Questions and answers on a designed binder for a HEAT repeat protein

What is the target? It is a HEAT repeat domain-containing protein from Planctomycetota, and the sequence used here may be only one domain of it. HEAT repeats are pairs of helices that stack side by side.

Target sequence: MKRHPVNEHLLQSLRWALPLLILVTICGQGCQTSSLIVSDGGGTWPGLLNPDAAIRTQTIHLIQQTGNREYVPLLFPVLTDEDRWVRYNARAVILILSGSHAETAPPFEYLGSRKERIESQLQHVDWWQSLFPGSTS

What is the binder? It is an 80-residue minibinder, and this is the first template.

Starting binder sequence: MSVEEVYEEVSEEVDESARELLRELYERYKSAVESGDLAGFFSPESLDSFYESLDKVGNKGADDAAQKLLNAMFLYRLSQ

In silico complex, binder last:
């Protein structure tokens, strides 16, 4: 018995949600991006501005995999991304790359009002600058 | 890319109402850099007011242009 056309529409609609949710939720196992290569752009990481939230999220995880703290400044603008999961992942990677300093990070209002999210973003910038003043001032 | 270079690029990508809004933001940014008051420019009140004005323009192209410009401004701040 053939599957009806609704499965194909549902699969297309879920195509973006399911892989992204799986990638986000199991990121602690070293997220798998083996089938998609996002360019590092010589360290500018242009995938952070891609119109597709899946690509923005993948770019964030690739930055995490480098372990390179010098890329963290590129993540602070992402803390006010239009997509709440992109905001969540950007903050998570900022904390991961801060190492033991993560305990002192300010709270993050990724679901708050726009003003609350901006305030949280600015608090994170101030926090990071207090940790590494030689590289930013 | 410098903040000025980004501003010039995104200003050509948007309509007149968005362009005027981006120009006003950029002029406030330049004034803050010259006076050493980036903390005032990067306040929640200042940025939220900008986003409220951006919502009145109400199109994706303006939103994308504003995001690119603000990203460049954040990177500049973090380099100071």
């Amino acid at each position: 018995m053939k599957r009806h056309p609704v499965n194909e529409h549902l699969l297309q609609s879920l195509r973006w949600a399911l892989p992204l949710l799986i990638l986000v939720t199991i990121c602690g196992q070293g997220c798998q991006t083996s089938s998609l290569i996002v360019s590092d752009g010589g360290g500018t990481w242009p995938g952070l501005l891609n119109p597709d939230a899946a690509i923005r999220t993948q770019t964030i995880h690739l930055i995490q995999q480098t372990g390179n703290r010098e890329y963290v400044p590129l993540l602070f603008p992402v803390l006010t991304d239009e997509d709440r999961w992109v905001r969540y992942n950007a903050r998570a990677v900022i904390l991961i790359l801060s190492g033991s300093h993560a305990e002192t990070a300010p709270p993050f209002e990724y679901l708050g009002s726009r003003k609350e999210r901006i305030e949280s973003q600015l608090q994170h910038v101030d926090w990071w600058q207090s940790l590494f003043p030689g590289s930013t001032s | 890319m410098s903040v000025e270079e980004v501003y010039e690029e995104v200003s050509e990508e948007v309509d007149e109402s968005a362009r005027e809004l981006l120009r006003e933001l950029y002029e406030r940014y330049k004034s803050a850099v010259e006076s050493g008051d980036l903390a005032g420019f990067f306040s929640p009140e200042s940025l939220d007011s900008f986003y409220e004005s951006l919502d009145k323009v109400g199109n994706k192209g303006a939103d994308d242009a504003a995001q690119k410009l603000l990203n460049a401004m954040f990177l500049y701040r973090l380099s100071q």

Where does the binder sit? The target's site is mostly helical, with a few loop residues. One part is greasy: Leu48, Leu49, Pro73, Leu74, Phe76 and Pro77, with Ile118, Leu122 and Val125 further along. Charged residues surround it: Arg56, Arg114 and Lys115 are basic, while Asp81, Glu82, Glu119 and Asp126 are acidic. The binder meets this surface with a loop and its third and fourth helices.

How are the answers known? Every structure and binding effect described here is computed, and none has been measured in a laboratory. Each mutant is compared with the template, the best design so far.

What does N71M do to predicted affinity for the target? Binder Asn71, on the fourth helix, touches only target Pro77. The substitution raises predicted affinity by a large margin, and Met71 enters the template. The new side chain reaches Leu48, Leu49 and Leu74 as well as Pro77. A likely reason is that a long, greasy side chain suits this greasy patch better than a short polar one.

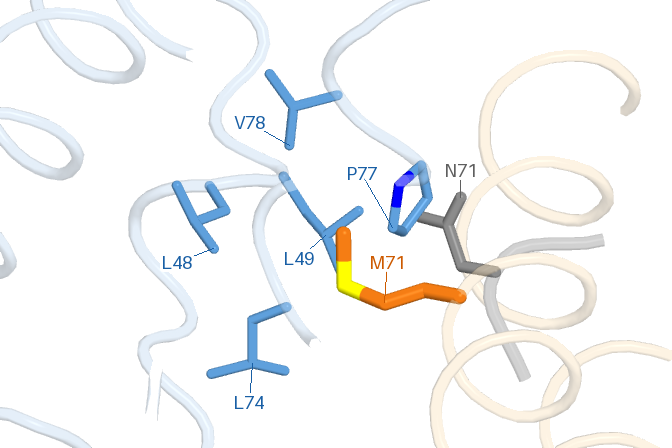
Close-up of N71M, with the old side chain in gray, the new one in orange and target residues Leu48, Leu49, Leu74, Pro77 and Val78 in blue. In every panel, a dashed line is a polar contact in that particular model; some don't hold up in repeat predictions, and the text doesn't count them.

Does the Q67R mutant gain or lose predicted affinity compared with the template? Binder Gln67, one helical turn before Met71, lies against target Leu49, and its side chain hydrogen-bonds to the backbone of Pro77. The mutant gains predicted affinity, and Arg67 is carried forward. Arg67 keeps Leu49 and forms a salt bridge with target Glu82, though it also sits near the like-charged Arg56. The attraction to the acid probably outweighs that repulsion.

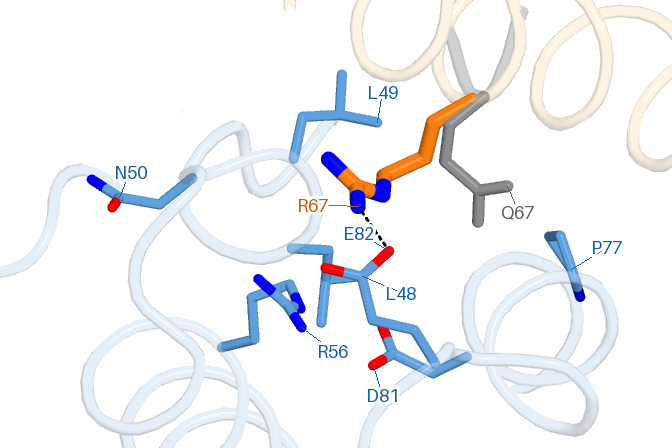
Close-up of Q67R with target residues Leu48, Leu49, Asn50, Arg56, Pro77, Asp81 and Glu82.

Does F74Y compromise predicted binding relative to the template? Binder Phe74, on the fourth helix, nestles among target Pro77, Gln121, Leu122 and Val125. Yes, it compromises it badly, so Phe74 stays. Tyr74 gains a hydrogen bond to Gln121 but no longer touches Leu122 or Val125. The added hydroxyl is probably a poor fit for such greasy surroundings, and one hydrogen bond does not make up for it.

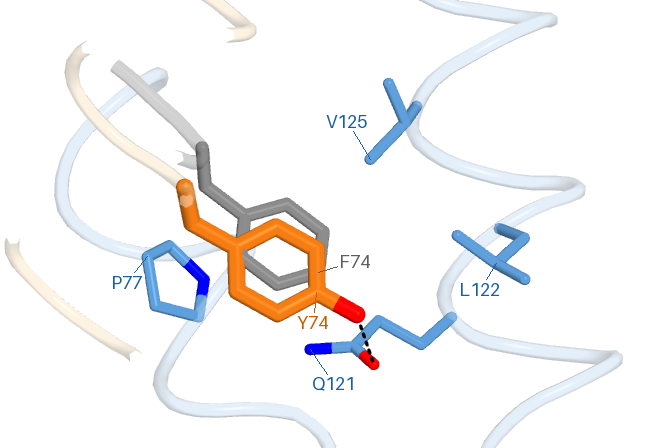
Close-up of F74Y with target residues Pro77, Gln121, Leu122 and Val125.

What does the pair F74L and L75M do to predicted affinity? In the template, binder Phe74 has the contacts just described, and its neighbor Leu75 rests on target Pro73 and Leu74. The pair lowers predicted affinity by a large margin and is dropped. Leu74 touches Phe76, Pro77 and Val125 but loses Gln121 and Leu122, while Met75 keeps both of its neighbors. The smaller, non-aromatic side chain at 74 may be to blame, but the two substitutions are not separated.

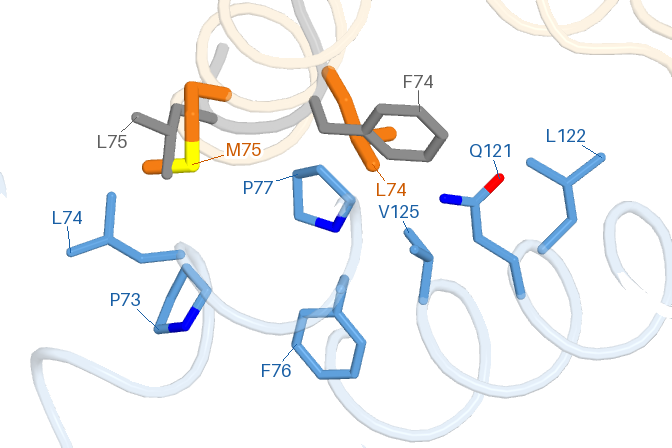
Close-up of F74L and L75M with target residues Pro73, Leu74, Phe76, Pro77, Gln121, Leu122 and Val125.

Does the R67F mutant gain or lose predicted affinity compared with the template? Binder Arg67 touches target Leu49 and pairs with Glu82, close to Arg56. The mutant loses a great deal of predicted affinity, so Arg67 remains. Phe67 lies against Leu48, Leu49, Pro77 and Val78, which is more greasy contact than before. However, it has no charge to offer Glu82, and binder Met71 loses its contacts with Leu48 and Leu49. The bulky ring probably takes space that Met71 was using.

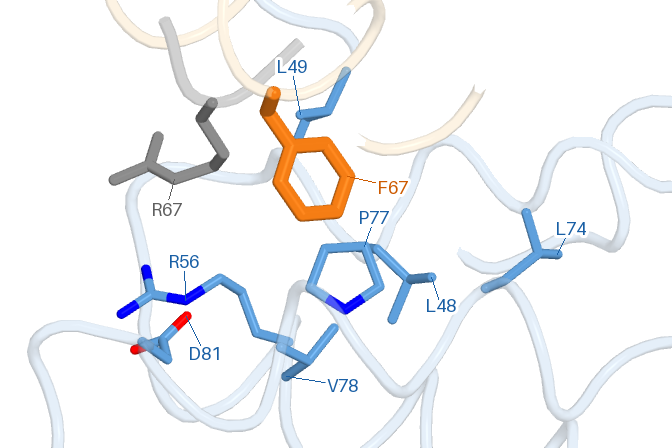
Close-up of R67F with target residues Leu48, Leu49, Arg56, Leu74, Pro77, Val78 and Asp81.

Does N59T compromise predicted binding relative to the template? Binder Asn59 lies in a loop and has no lasting contact with the target. No, it about matches the template, which is kept unchanged. Thr59 has no lasting contact either, so a small polar swap here has little to disturb.

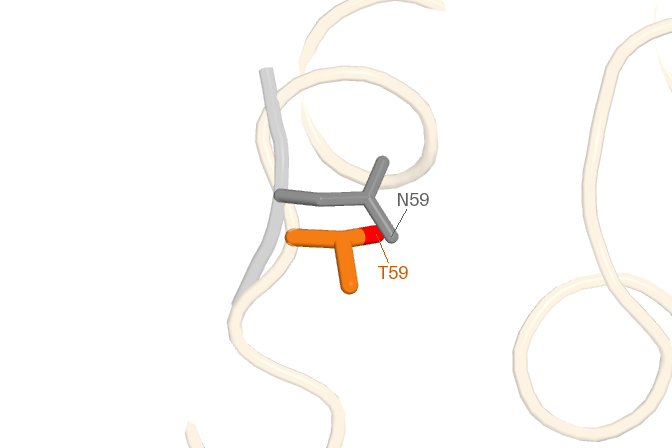
Close-up of N59T, where no target residue is close enough to be drawn.

What does the pair D64V and L75Y do to predicted affinity? Binder Asp64, near the start of the fourth helix, only brushes target Pro51, while Leu75 sits on Pro73 and Leu74. The pair lowers predicted affinity by a large margin and is not kept. Val64 loses its light contact, and Tyr75 still touches Pro73 and Leu74. Binder Arg67 also loses Leu49. Tyrosine's extra bulk and polarity may suit this spot poorly, but this mutant alone cannot say which substitution does the harm.

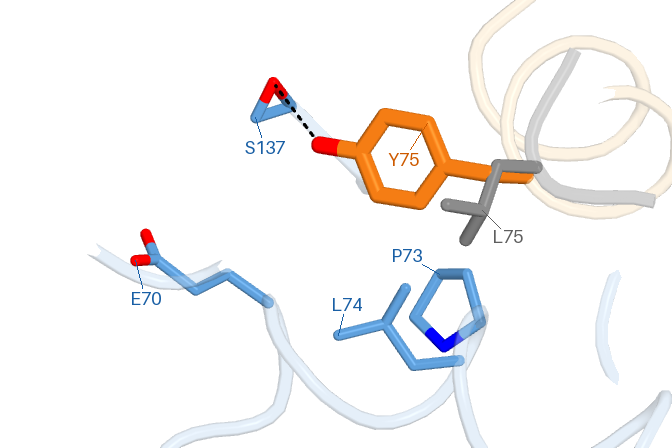
Close-up of L75Y, from the mutant that also carries D64V, with target residues Glu70, Pro73, Leu74 and Ser137.

Does the M1Q mutant gain or lose predicted affinity compared with the template? Binder Met1 is at the loose front end and has no lasting contact with the target. Neither: predicted affinity is about the same, and the template keeps Met1. Gln1 makes no lasting contact. The modelled salt bridge between binder Arg67 and target Glu82 is absent here, yet the prediction hardly moves, so that single contact should not be given too much weight.

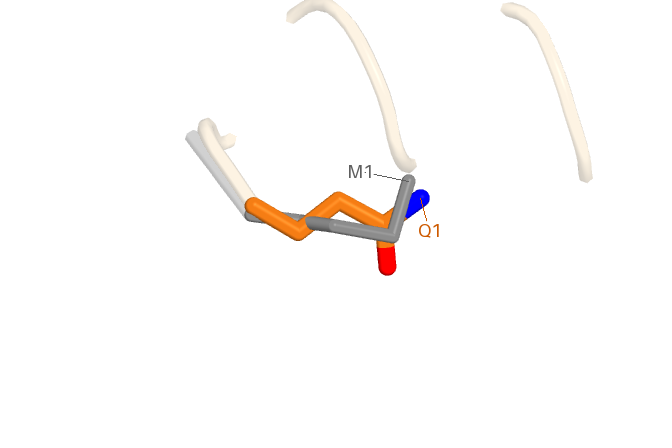
Close-up of M1Q, where no target residue is close enough to be drawn.

Does the pair E45Y and D48E compromise predicted binding relative to the template? Both positions are on the third helix, where binder Glu45 grazes target Lys115 and Asp48 rests against it. Yes, it compromises it severely, and neither substitution is kept. Tyr45 has no lasting contact, while Glu48 still meets Lys115. Losing a negative charge near Lys115 may contribute, though the pair leaves the blame unassigned.

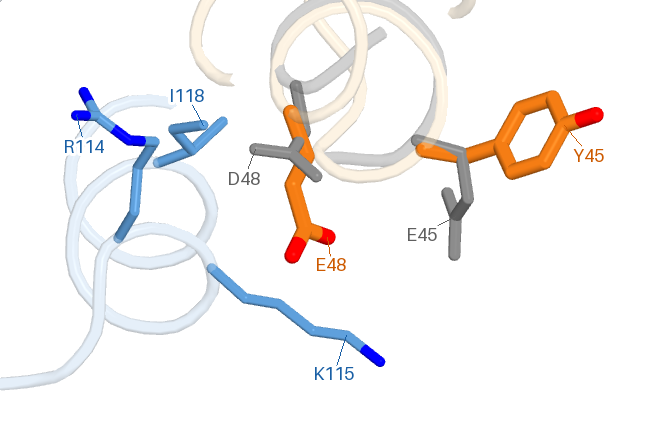
Close-up of E45Y and D48E with target residues Arg114, Lys115 and Ile118.

What does the pair E45R and R77K do to predicted affinity? Binder Glu45 again grazes target Lys115. Arg77, near the end of the fourth helix, touches Val125, forms a salt bridge with Asp126 and hydrogen-bonds to Gln129 through both side chain and backbone. The pair lowers predicted affinity by a large margin and is rejected. Arg45 has no steady contact, and Lys77 keeps only a faint one with Val125. Losing the polar network at 77 is a plausible cause, but placing a positive charge near Lys115 could also hurt.

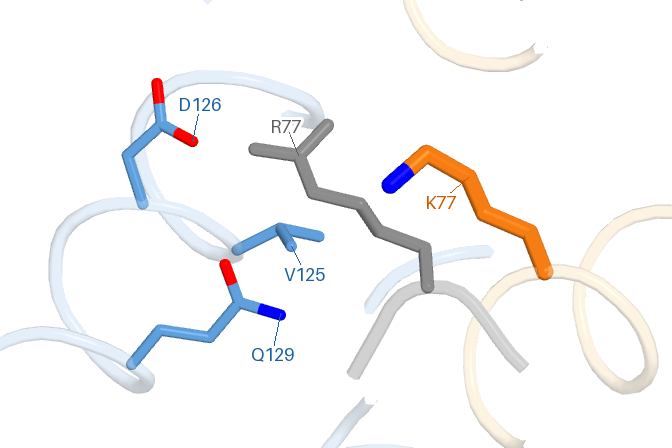
Close-up of R77K, from the mutant that also carries E45R, with target residues Val125, Asp126 and Gln129.

Does the mutant with P44V and D48E gain or lose predicted affinity compared with the template? Binder Pro44, at the start of the third helix, touches target Lys115, Glu119 and Leu122, and Asp48 touches Lys115. It gains predicted affinity, and both substitutions join the template. Val44 keeps Lys115 and Glu119 and exchanges Leu122 for Ile118, while Glu48 stays on Lys115. Binder Tyr51 now hydrogen-bonds to Thr80 instead of using its backbone to bond Arg114. Valine beside Ile118 is a sensible greasy match, and Glu48 keeps a negative charge by Lys115, but the credit belongs to the pair.

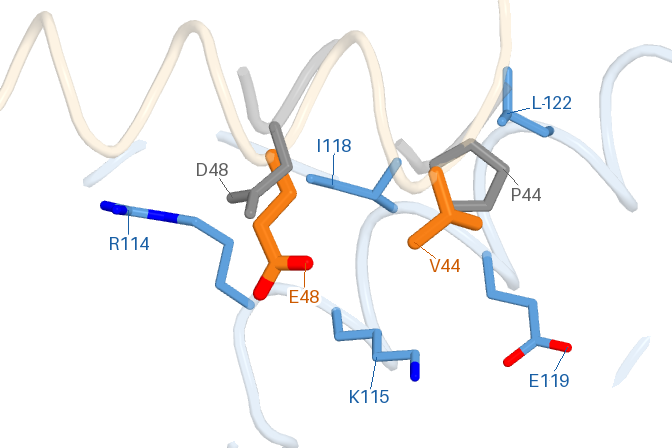
Close-up of P44V and D48E with target residues Arg114, Lys115, Ile118, Glu119 and Leu122.

Does the pair K60R and K68L compromise predicted binding relative to the template? Binder Lys60, at the start of the fourth helix, touches target Pro51 and hydrogen-bonds to its backbone, while Lys68 lies against Leu49. Yes, it compromises it severely, so both lysines stay. Arg60 still touches Pro51 but loses the hydrogen bond, and Leu68 still touches Leu49. The missing hydrogen bond may matter, though the two effects cannot be told apart.

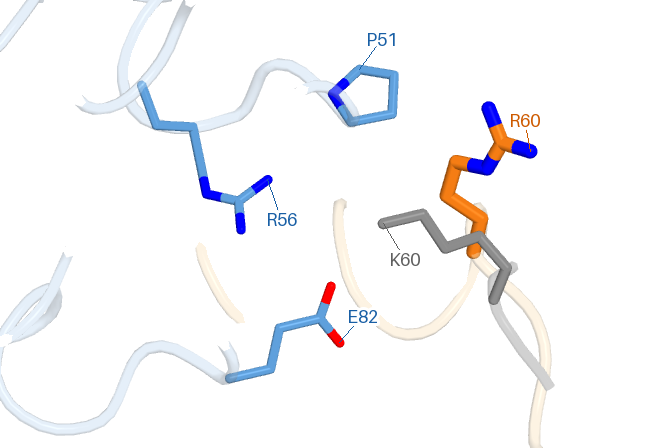
Close-up of K60R, from the mutant that also carries K68L, with target residues Pro51, Arg56 and Glu82.

What does L47E do to predicted affinity? Binder Leu47, on the third helix, sits against target Ile118 and Leu122. The substitution lowers predicted affinity by a large margin, and Leu47 is retained. Glu47 still touches Ile118 but loses Leu122. A charged side chain facing two greasy residues is the likely problem.

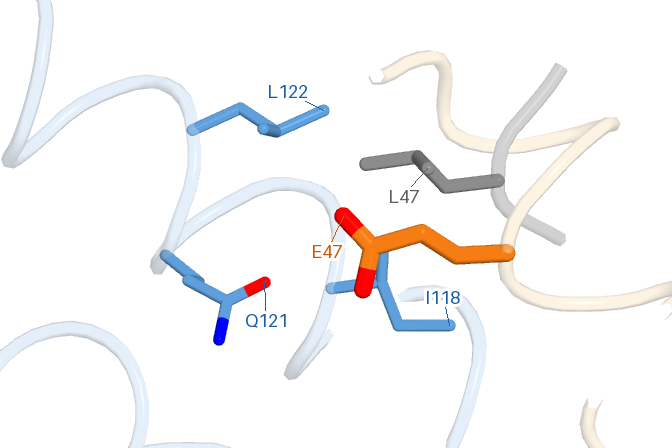
Close-up of L47E with target residues Ile118, Gln121 and Leu122.

Does the mutant with K68N and S79A gain or lose predicted affinity compared with the template? Binder Lys68 touches target Leu49, and Ser79, near the tail, lightly meets Ser135 and Thr136. Neither: predicted affinity is about the same, and the template does not change. Asn68 still touches Leu49, and Ala79 keeps a slight contact with Thr136. With so little altered, a flat result is unsurprising.

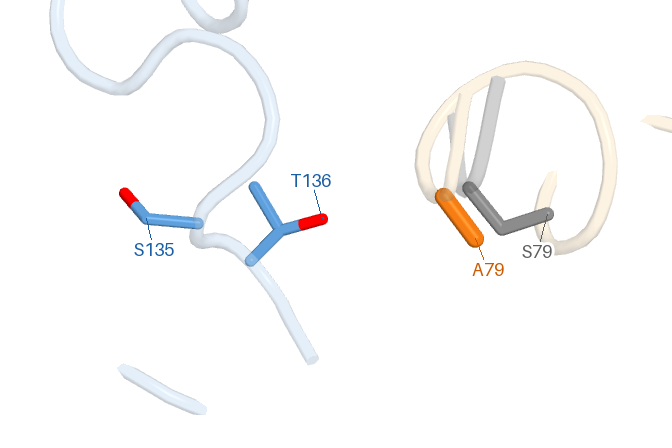
Close-up of S79A, from the mutant that also carries K68N, with target residues Ser135 and Thr136.

Does D64V, now on its own, compromise predicted binding relative to the template? Binder Asp64 touches target Pro51 and lies near the like-charged Glu82. Yes, it compromises it, clearly though not drastically, and Asp64 stays. Val64 still touches Pro51, and binder Arg67 loses its salt bridge with Glu82. Removing an acid from beside Glu82 might be expected to help, so the contacts do not really explain this loss.

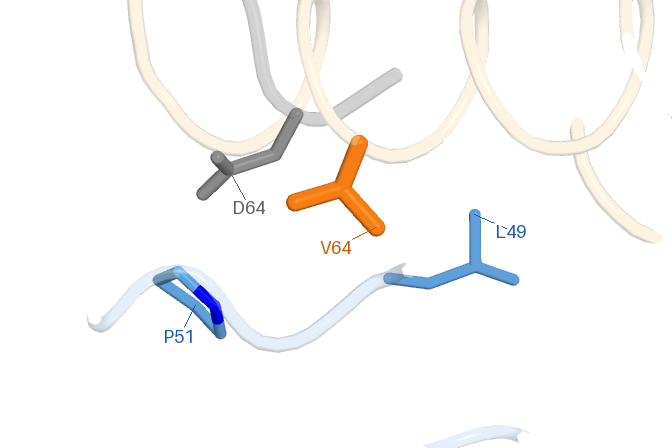
Close-up of D64V with target residues Leu49 and Pro51.

What does R67L do to predicted affinity? Binder Arg67 now touches target Leu49 and Arg56 and forms salt bridges with both Asp81 and Glu82. The substitution lowers predicted affinity by a large margin, and Arg67 stays. Leu67 touches Leu49 and Pro77 but cannot pair with either acid. As with phenylalanine, greasy contact here does not seem to replace the positive charge.

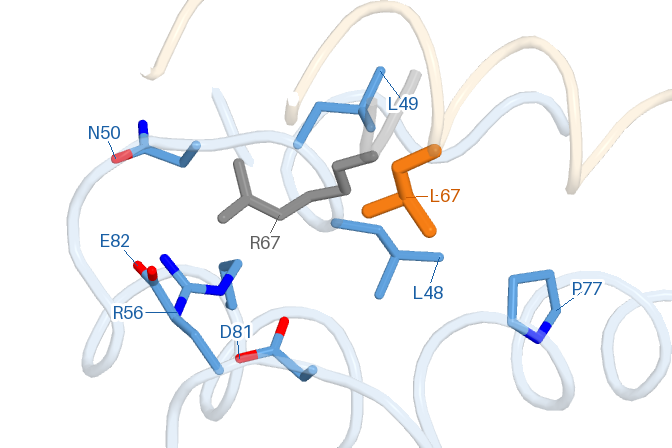
Close-up of R67L with target residues Leu48, Leu49, Asn50, Arg56, Pro77, Asp81 and Glu82.

Which design is best overall? It is the template carrying N71M, Q67R, P44V and D48E, and it is predicted to bind far better than the starting binder.

Final binder sequence: MSVEEVYEEVSEEVDESARELLRELYERYKSAVESGDLAGFFSVESLESFYESLDKVGNKGADDAARKLLMAMFLYRLSQ

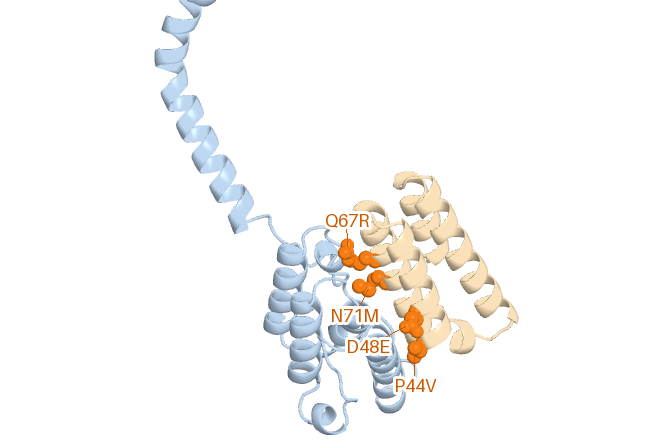
The whole final complex, with the target in pale blue, the binder in pale orange and the side chains that differ from the start shown as orange spheres.

What does this target want from a binder? The predictions favor greasy side chains over its greasy patches. On the fourth helix, position 71 does better with methionine than asparagine, and position 74 favors phenylalanine: tyrosine does much worse, as does leucine when paired with L75M. On the third helix, position 47 wants a greasy residue such as leucine, not an acid. Leucine at 75 is the safe choice, though its replacements were tried only alongside other substitutions.

Where does charge help? Position 67 favors arginine, near target Asp81 and Glu82, over glutamine, phenylalanine and leucine. Arginine at 77, facing Asp126 and Gln129, and lysine at 60, by Pro51, look worth keeping, but their evidence comes from paired substitutions. Valine at 44 with glutamate at 48 is favored as a pair. Aspartate at 64 is better kept than changed to valine, for reasons the contacts leave open.

What should be avoided? The predictions warn against a charge at 47, a hydroxyl on the ring at 74 and a greasy replacement for Arg67, even one that adds contacts. Replacing Glu45, near Lys115, is also risky, since both mutants that do so fare much worse, though each carries a second substitution. Positions 1 and 59, away from the target, tolerate the swaps tried, as do 68 and 79 when changed together to asparagine and alanine.